A surface rich in aromatic and aliphatic side chains poses a problem of fit: a binder must cover the greasy groups closely without leaving the polar ones among them buried and unpartnered. The target here, an Ead/Ea22-like family protein from Klebsiella, presented such a surface along a helix and its neighboring loops and strands. All structures and binding outcomes below were computational predictions, and none was measured.

Target sequence: MTDITELAQRMKAAAVRAKTATEEYASGHMSVSVCFAECEEFNRLTDGPDNIIALVEALEKAQQHIAKLESRTVNVKLPTTIEPTAFSPWVAKAFYQFHKDTVKSCFAVFSDACAAAGIKVEAE

Starting minibinder, 85 residues: SELEKLLNFFEKFLKINEDFAKFILEAIKKSNSAEDIKEYAQIHRKHAGALGILYTLLDEKLAKKFKKLAEKYAKLIEKEIKKKQ

The predicted pose of the binder on its target:
């Protein structure tokens, strides 16, 4: 419900105002009462732990998301290779061998091309 | 590019897949064994299924060409089996 992006933007703006005011006060360019007023929003947003926890959790989630996206993987499920029986004619055994070799070779060509593009291919 | 080389390989490989289907069909035509004919037809179905998946992952246009080819030979095989009944 609460937009974490909106919270982050509010906290950043408040933090920048507080930092600027503190620097101006320290250099003698701002009264203490004006400095307190400029820091008020930041102090309010950071008064308890909840906003800090929310931002840290959002950052951790975003980092995990990035790690997942950088691990590009394509899963391919190919039919189980059929095998001839002892009673299969010689011609069928030749067809099985060609089929098995062809599927293996085509999968290897596809997989190698994906790897060159940074895509990991896994057979299921 | 690497993608163009990959597409060219699979485009040229359509002919080889067709020749394989033709050899299977001829084996069916020459056979008097119901069990052998069933086995030949099964090999065609498994081959078409596996290669169909790979073509689909690669390119929709090539996948359609392969599917049309596989269906052509599946129909010819069915026709030949019915003649032998």
């Amino acid at each position: 419900m609460t937009d974490i992006t909106e919270l982050a933007q509010r906290m950043k703006a408040a933090a920048v105002r507080a930092k600027t005011a503190t620097e101006e006060y320290a250099s003698g360019h701002m009264s203490v009462s004006v400095c307190f007023a400029e820091c008020e929003e930041f102090n309010r947003l950071t008064d308890g732990p909840d906003n800090i926890i929310a931002l840290v959790e959002a950052l951790e989630k975003a980092q995990q998301h990035i790690a997942k996206l950088e691990s590009r993987t394509v899963n391919v499920k190919l039919p189980t290779t059929i095998e001839p029986t002892a009673f299969s004619p010689w011609v069928a055994k030749a067809f099985y061998q060609f089929h098995k070799d062809t599927v293996k070779s085509c999968f290897a060509v596809f997989s190698d091309a994906c790897a060159a593009a940074g895509i990991k291919v896994e057979a299921e | 590019s690497e993608l163009e080389k990959l597409l060219n390989f699979f485009e040229k490989f359509l002919k080889i897949n067709e020749d394989f289907a033709k050899f299977i069909l001829e084996a069916i035509k020459k056979s008097n064994s119901a069990e052998d004919i069933k086995e030949y037809a099964q090999i065609h179905r498994k081959h078409a299924g596996a290669l169909g998946i790979l073509y689909t992952l690669l390119d929709e246009k090539l996948a359609k060409k392969f599917k049309k080819l596989a269906e052509k030979y599946a129909k010819l095989i069915e026709k030949e089996i019915k003649k032998k009944q």

The binder met the target with its first two helices. Each design was built on, and compared with, the best so far, called the reference, which was initially the starting sequence.

The replacement p.Tyr40Met changed a residue in binder helix 2 that lay against target Pro89, Val91, Ala92 and Phe95. Taken alone, it was predicted to bind far less tightly than the reference. No reliable bound arrangement emerged, perhaps because a flexible chain could not reproduce tyrosine's shape.

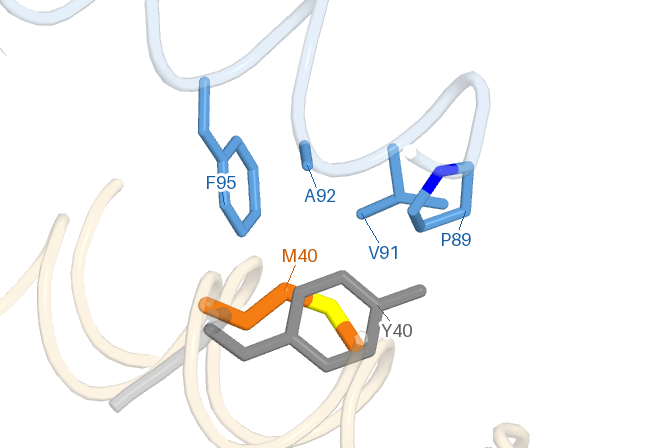
The p.Tyr40Met site with target Pro89, Val91, Ala92 and Phe95, showing the old side chain in gray, the new in orange and target residues in blue. These views use one predicted model apiece and draw its polar contacts as dashes; only those that persist from model to model count as bonds in the text.

A turn along, p.Ile43Phe altered a side chain that touched target Ile82, Ala92 and Phe95. The modelled grip loosened greatly. The complex became uncertain, and the ring may have been too bulky for this space.

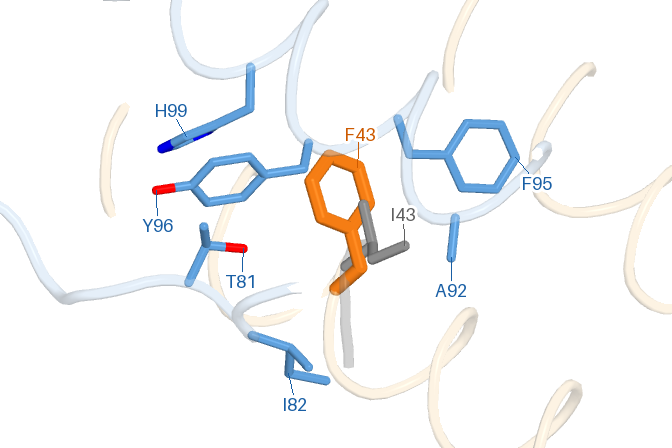
The p.Ile43Phe site among target Ile82, Ala92, Phe95 and Tyr96.

With p.Tyr40Phe, the ring that met target Pro89, Val91, Ala92 and Phe95 shed only its hydroxyl. If tested, this design would be expected to finish far behind the reference. It could not be placed with confidence. The hydroxyl apparently mattered, although no hydrogen bond to the target explained why.

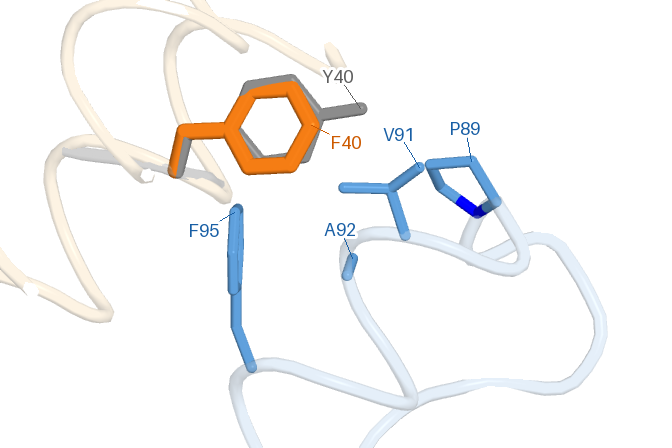
The p.Tyr40Phe variant laid onto the reference pose, beside target Pro89, Val91, Ala92 and Phe95.

In helix 1, p.Phe20Leu replaced a ring resting on target Phe95, Phe98 and His99. By itself, it gave much weaker predicted binding than the reference. No dependable pose remained, suggesting that leucine lacked the reach or flat face for this aromatic cluster.

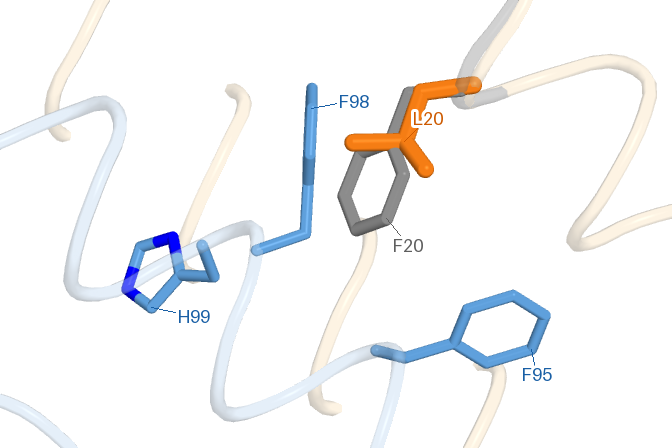
The p.Phe20Leu variant overlaid on the reference pose, with target Phe95, Phe98 and His99.

Near the beginning of that helix, p.Leu6Phe changed the binder's contact with target Val109 and Ala113. The computed hold slackened sharply. The binding geometry was unresolved, but a rigid ring plausibly fitted these small side chains less well than leucine.

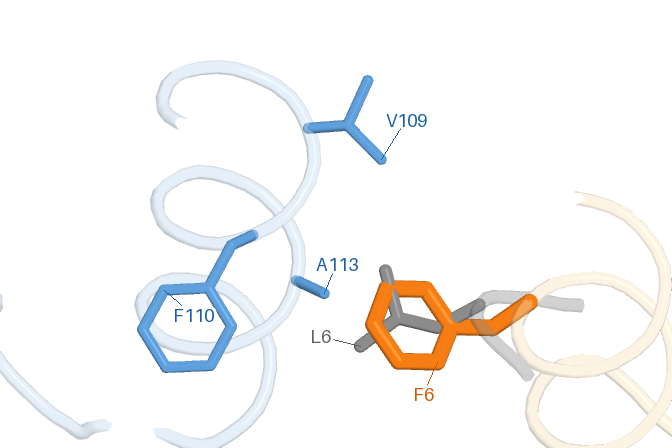
The p.Leu6Phe variant set onto the reference pose, near target Val109, Phe110 and Ala113.

The pair p.Phe23His/p.Tyr40Gln replaced a ring on each helix. Both had touched target Phe95, and binder Tyr40 also met target Pro89, Val91 and Ala92. In a test, the design would be expected to trail the reference badly. It had no trustworthy pose. Lost nonpolar cover was a possible cause, though neither replacement could be blamed separately.

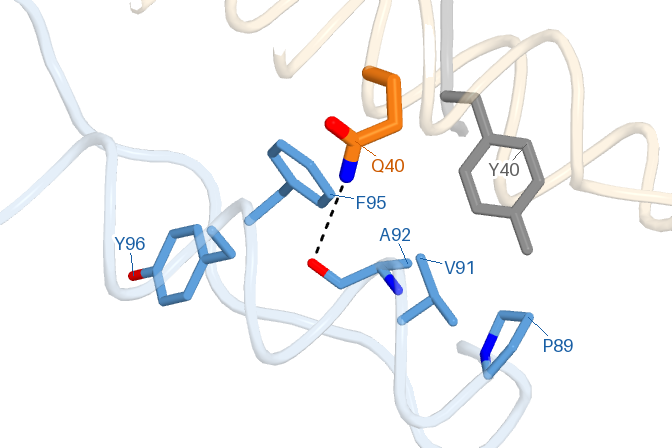
The p.Tyr40Gln site with target Pro89, Val91, Ala92, Phe95 and Tyr96.

The replacement p.Phe10Glu put an acid in helix 1 where a ring had met target Cys106. On its own, it was predicted to bind less tightly than the reference. Glu10 found no stable partner, and binder Leu6 left target Val109 and Ala113. New contacts elsewhere, including binder Ile16 with target Phe98, apparently did not make up for the ring.

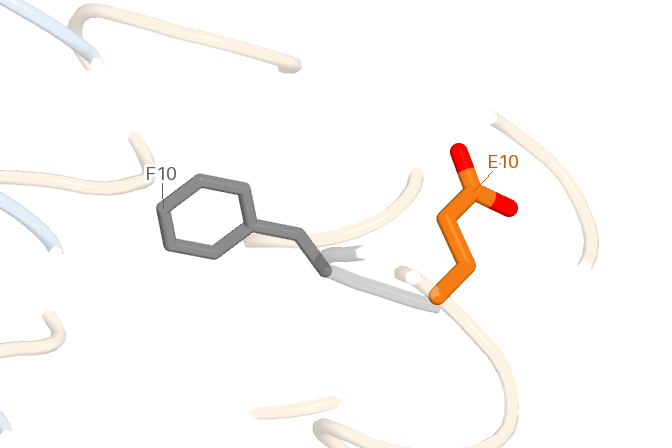
The p.Phe10Glu site, with the old binder laid onto the new pose and no target residue near enough to draw.

In helix 2, p.Glu39Gly removed a side chain that hydrogen-bonded to target Ser88 and touched Ala92. The predicted grip became far looser. No convincing complex formed in the model. Glycine could have cost both the hydrogen bond and helix stability, since its flexible backbone favors unfolding.

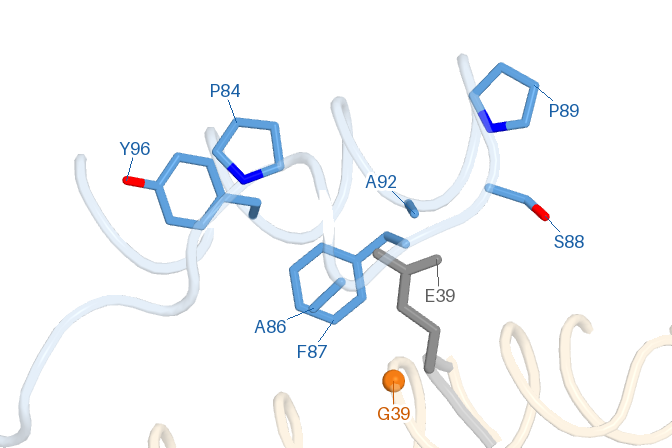
The p.Glu39Gly site near target Ser88, Pro89, Ala92 and Tyr96.

Further along helix 2, p.Gly49Glu added a side chain where the binder had only grazed target Pro79. If tested, it would be expected to come out ahead of the reference. Glu49 settled against Pro79, probably through its methylene groups, and may also have steadied the helix. This design became the reference.

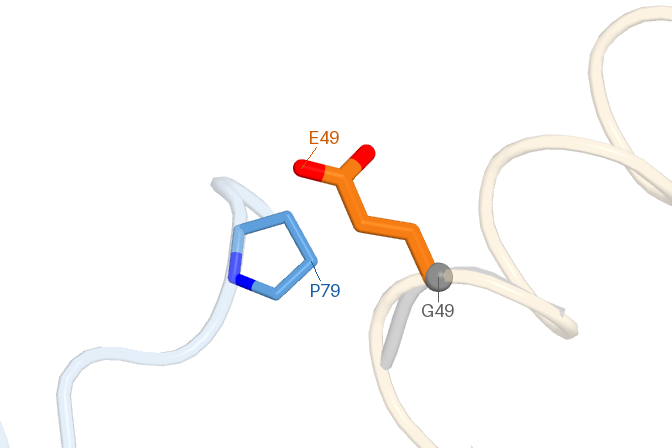
The p.Gly49Glu site beside target Pro79.

On that background, p.Gln42Phe changed a helix 2 residue in glancing contact with target Ile82. This replacement alone strengthened predicted binding. Phe42 lay against Ile82, and binder Ile53 picked up contact with target Pro79. The ring likely shielded more of the loop's nonpolar surface, and it was carried forward with Glu49.

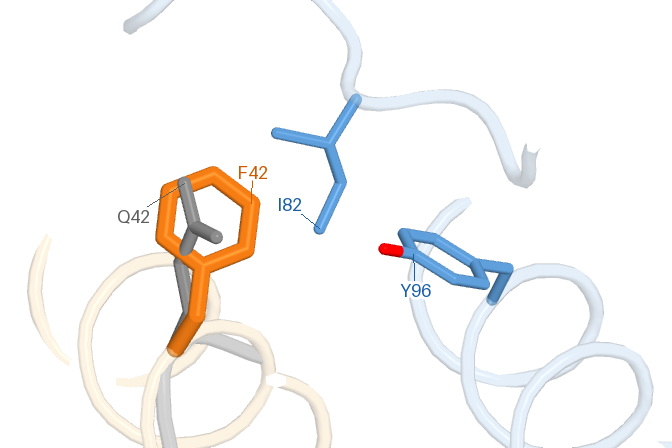
The p.Gln42Phe site with target Ile82 and Tyr96.

A turn away, p.Lys46Gln replaced another neighbor of target Ile82. The modelled grip loosened. Gln46 touched target Thr81 instead, binder Ile43 lost Ile82, and binder Glu39 lost its packing with target Ser88 and a hydrogen bond to Tyr96. Lysine's long hydrocarbon stem may have helped seat this loop.

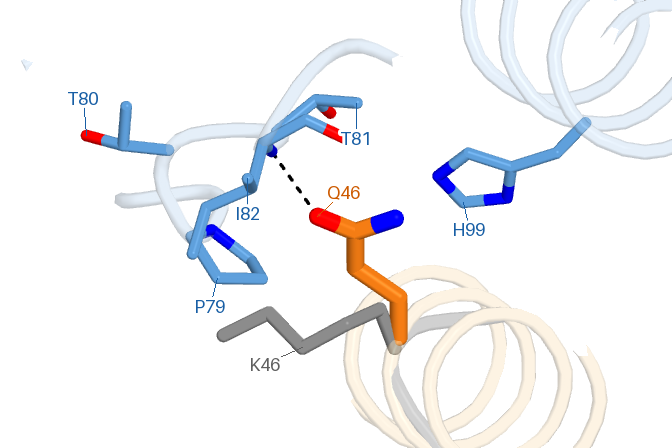
The p.Lys46Gln site alongside target Pro79, Thr81 and Ile82.

The design p.Phe13Gln/p.Leu58Val changed a helix 1 ring that touched target Thr102 and Cys106, and a helix 2 leucine without a consistent target contact. In a test, it would be expected to outperform the reference. Gln13 kept Cys106, Val58 reached target Phe110, and binder Phe9 gained Cys106. The helices may have settled more snugly, but the credit could not be divided. Both replacements entered the reference.

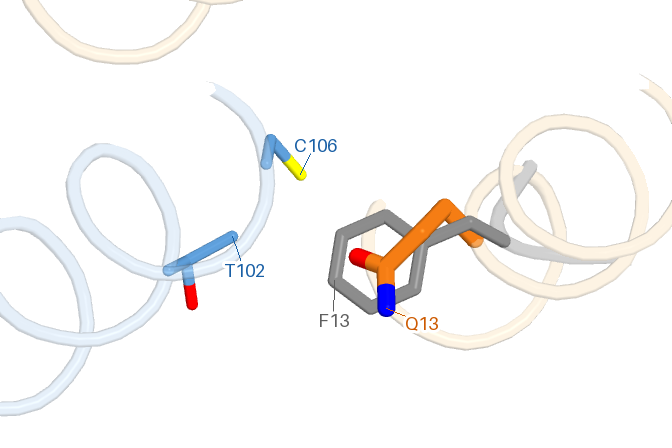
The p.Phe13Gln site with target Thr102 and Cys106.

In p.Tyr40Trp/p.Phe42Val, the ring on target Pro89, Val91, Ala92 and Phe95 grew, while the side chain on target Ile82 shrank. Together they were predicted to bind less tightly than the reference. Trp40 lost Pro89, Val42 retained Ile82, and binder Phe23 and Glu39 lost packing contacts. The larger ring may have displaced its neighbors, although its effect was not isolated.

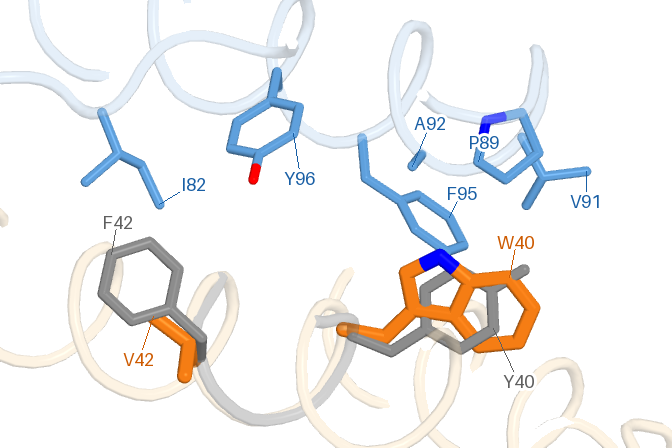
The p.Tyr40Trp/p.Phe42Val sites with target Ile82, Pro89, Val91, Ala92 and Phe95.

Midway along helix 2, p.His47Leu replaced a residue that hydrogen-bonded to target His99 and leaned on both His99 and Thr102. The computed hold weakened. Leu47 still touched both and added target Phe98, so extra nonpolar contact seemed a poor exchange for the hydrogen bond.

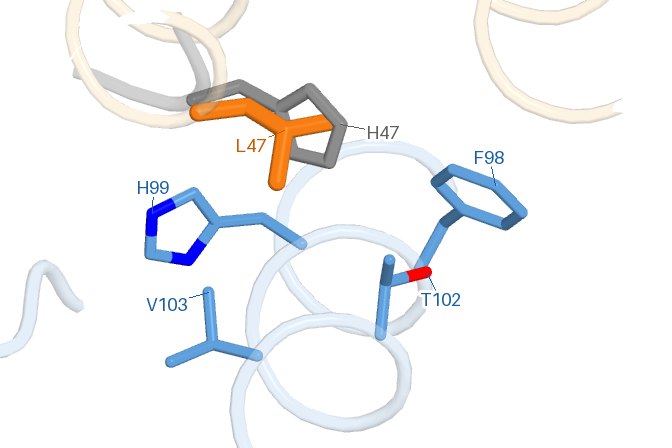
The p.His47Leu site among target Phe98, His99, Thr102 and Val103.

The replacement p.Phe10Val exchanged the ring on target Cys106 for a small branched group. If tested, it would be expected to fall behind the reference. Val10 met target Phe110 instead, while binder Glu2, Leu6 and Leu54 lost target Ala116, Val109 and Cys106, respectively. Removing the ring appeared to shift the packing at this end.

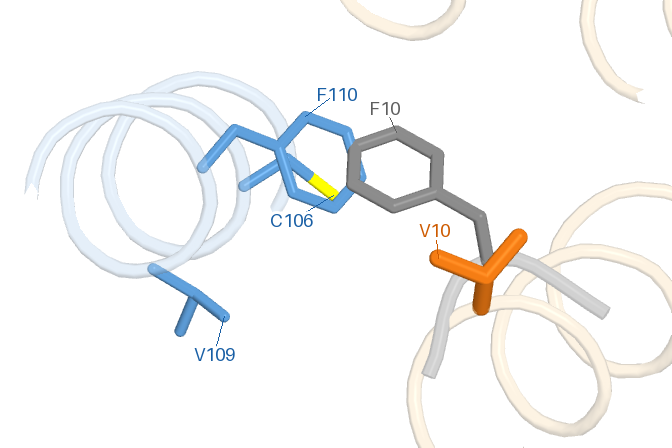
The p.Phe10Val site with target Cys106, Val109 and Phe110.

With p.His47Val, a short side chain replaced the histidine that bonded to target His99 and touched Thr102. Taken alone, it gave far weaker predicted binding than the reference. Val47 reached only His99, without a hydrogen bond, and binder Ile43 lost target Ile82. Valine probably fared worse than leucine because it gave up reach as well as polarity.

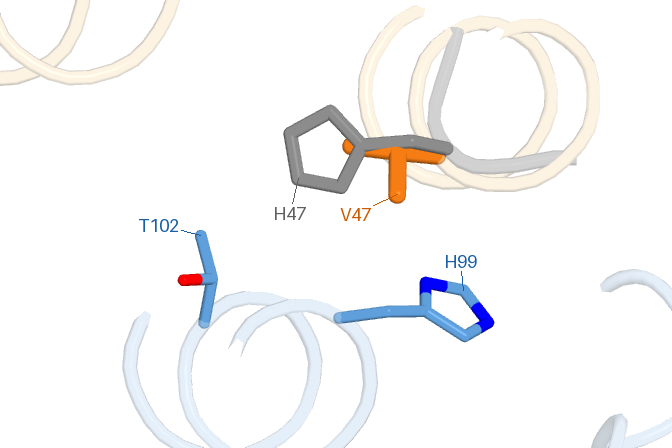
The p.His47Val site beside target His99 and Thr102.

The replacement p.Phe10Ile put a somewhat longer branched chain in place of the ring on target Cys106. The predicted grip loosened. Like valine, Ile10 met target Phe110, and binder Glu2 and Leu6 lost target Ala116 and Val109. Being nonpolar was apparently not enough here without phenylalanine's size and shape.

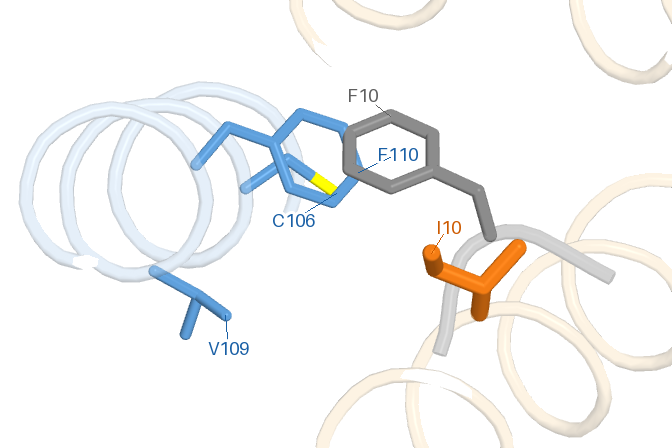
The p.Phe10Ile site near target Cys106, Val109 and Phe110.

The highest-ranked design carried p.Phe13Gln/p.Gln42Phe/p.Gly49Glu/p.Leu58Val. It had a confidently modelled interface and was predicted to bind far better than the start.

Its sequence: SELEKLLNFFEKQLKINEDFAKFILEAIKKSNSAEDIKEYAFIHRKHAEALGILYTLVDEKLAKKFKKLAEKYAKLIEKEIKKKQ

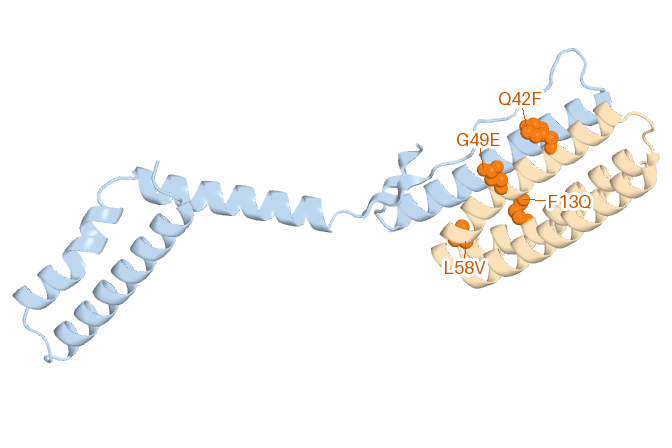
The whole final complex, with the target pale blue, the binder pale orange and side chains that differ from the start as orange spheres.

Overall, the predictions favored closely fitted nonpolar packing with a few polar anchors. Around target Phe95, they preferred binder Phe20, Ile43 and specifically tyrosine at position 40. Toward the other end, they preferred binder Phe10 on target Cys106 and Leu6 on target Val109 and Ala113. The anchors were binder Glu39, bonded to target Ser88 and Tyr96, and binder His47, bonded to target His99. The target loop bearing Pro79 and Ile82 was best covered by binder Phe42, Lys46 and Glu49, while binder Gln13 and Val58 were favored as a pair. In the binder, the predictions argued against phenylalanine at positions 6, 40 and 43, giving up the rings at 10 and 20, glycine at 39 or 49, glutamine at 46, and aliphatic substitutes for His47.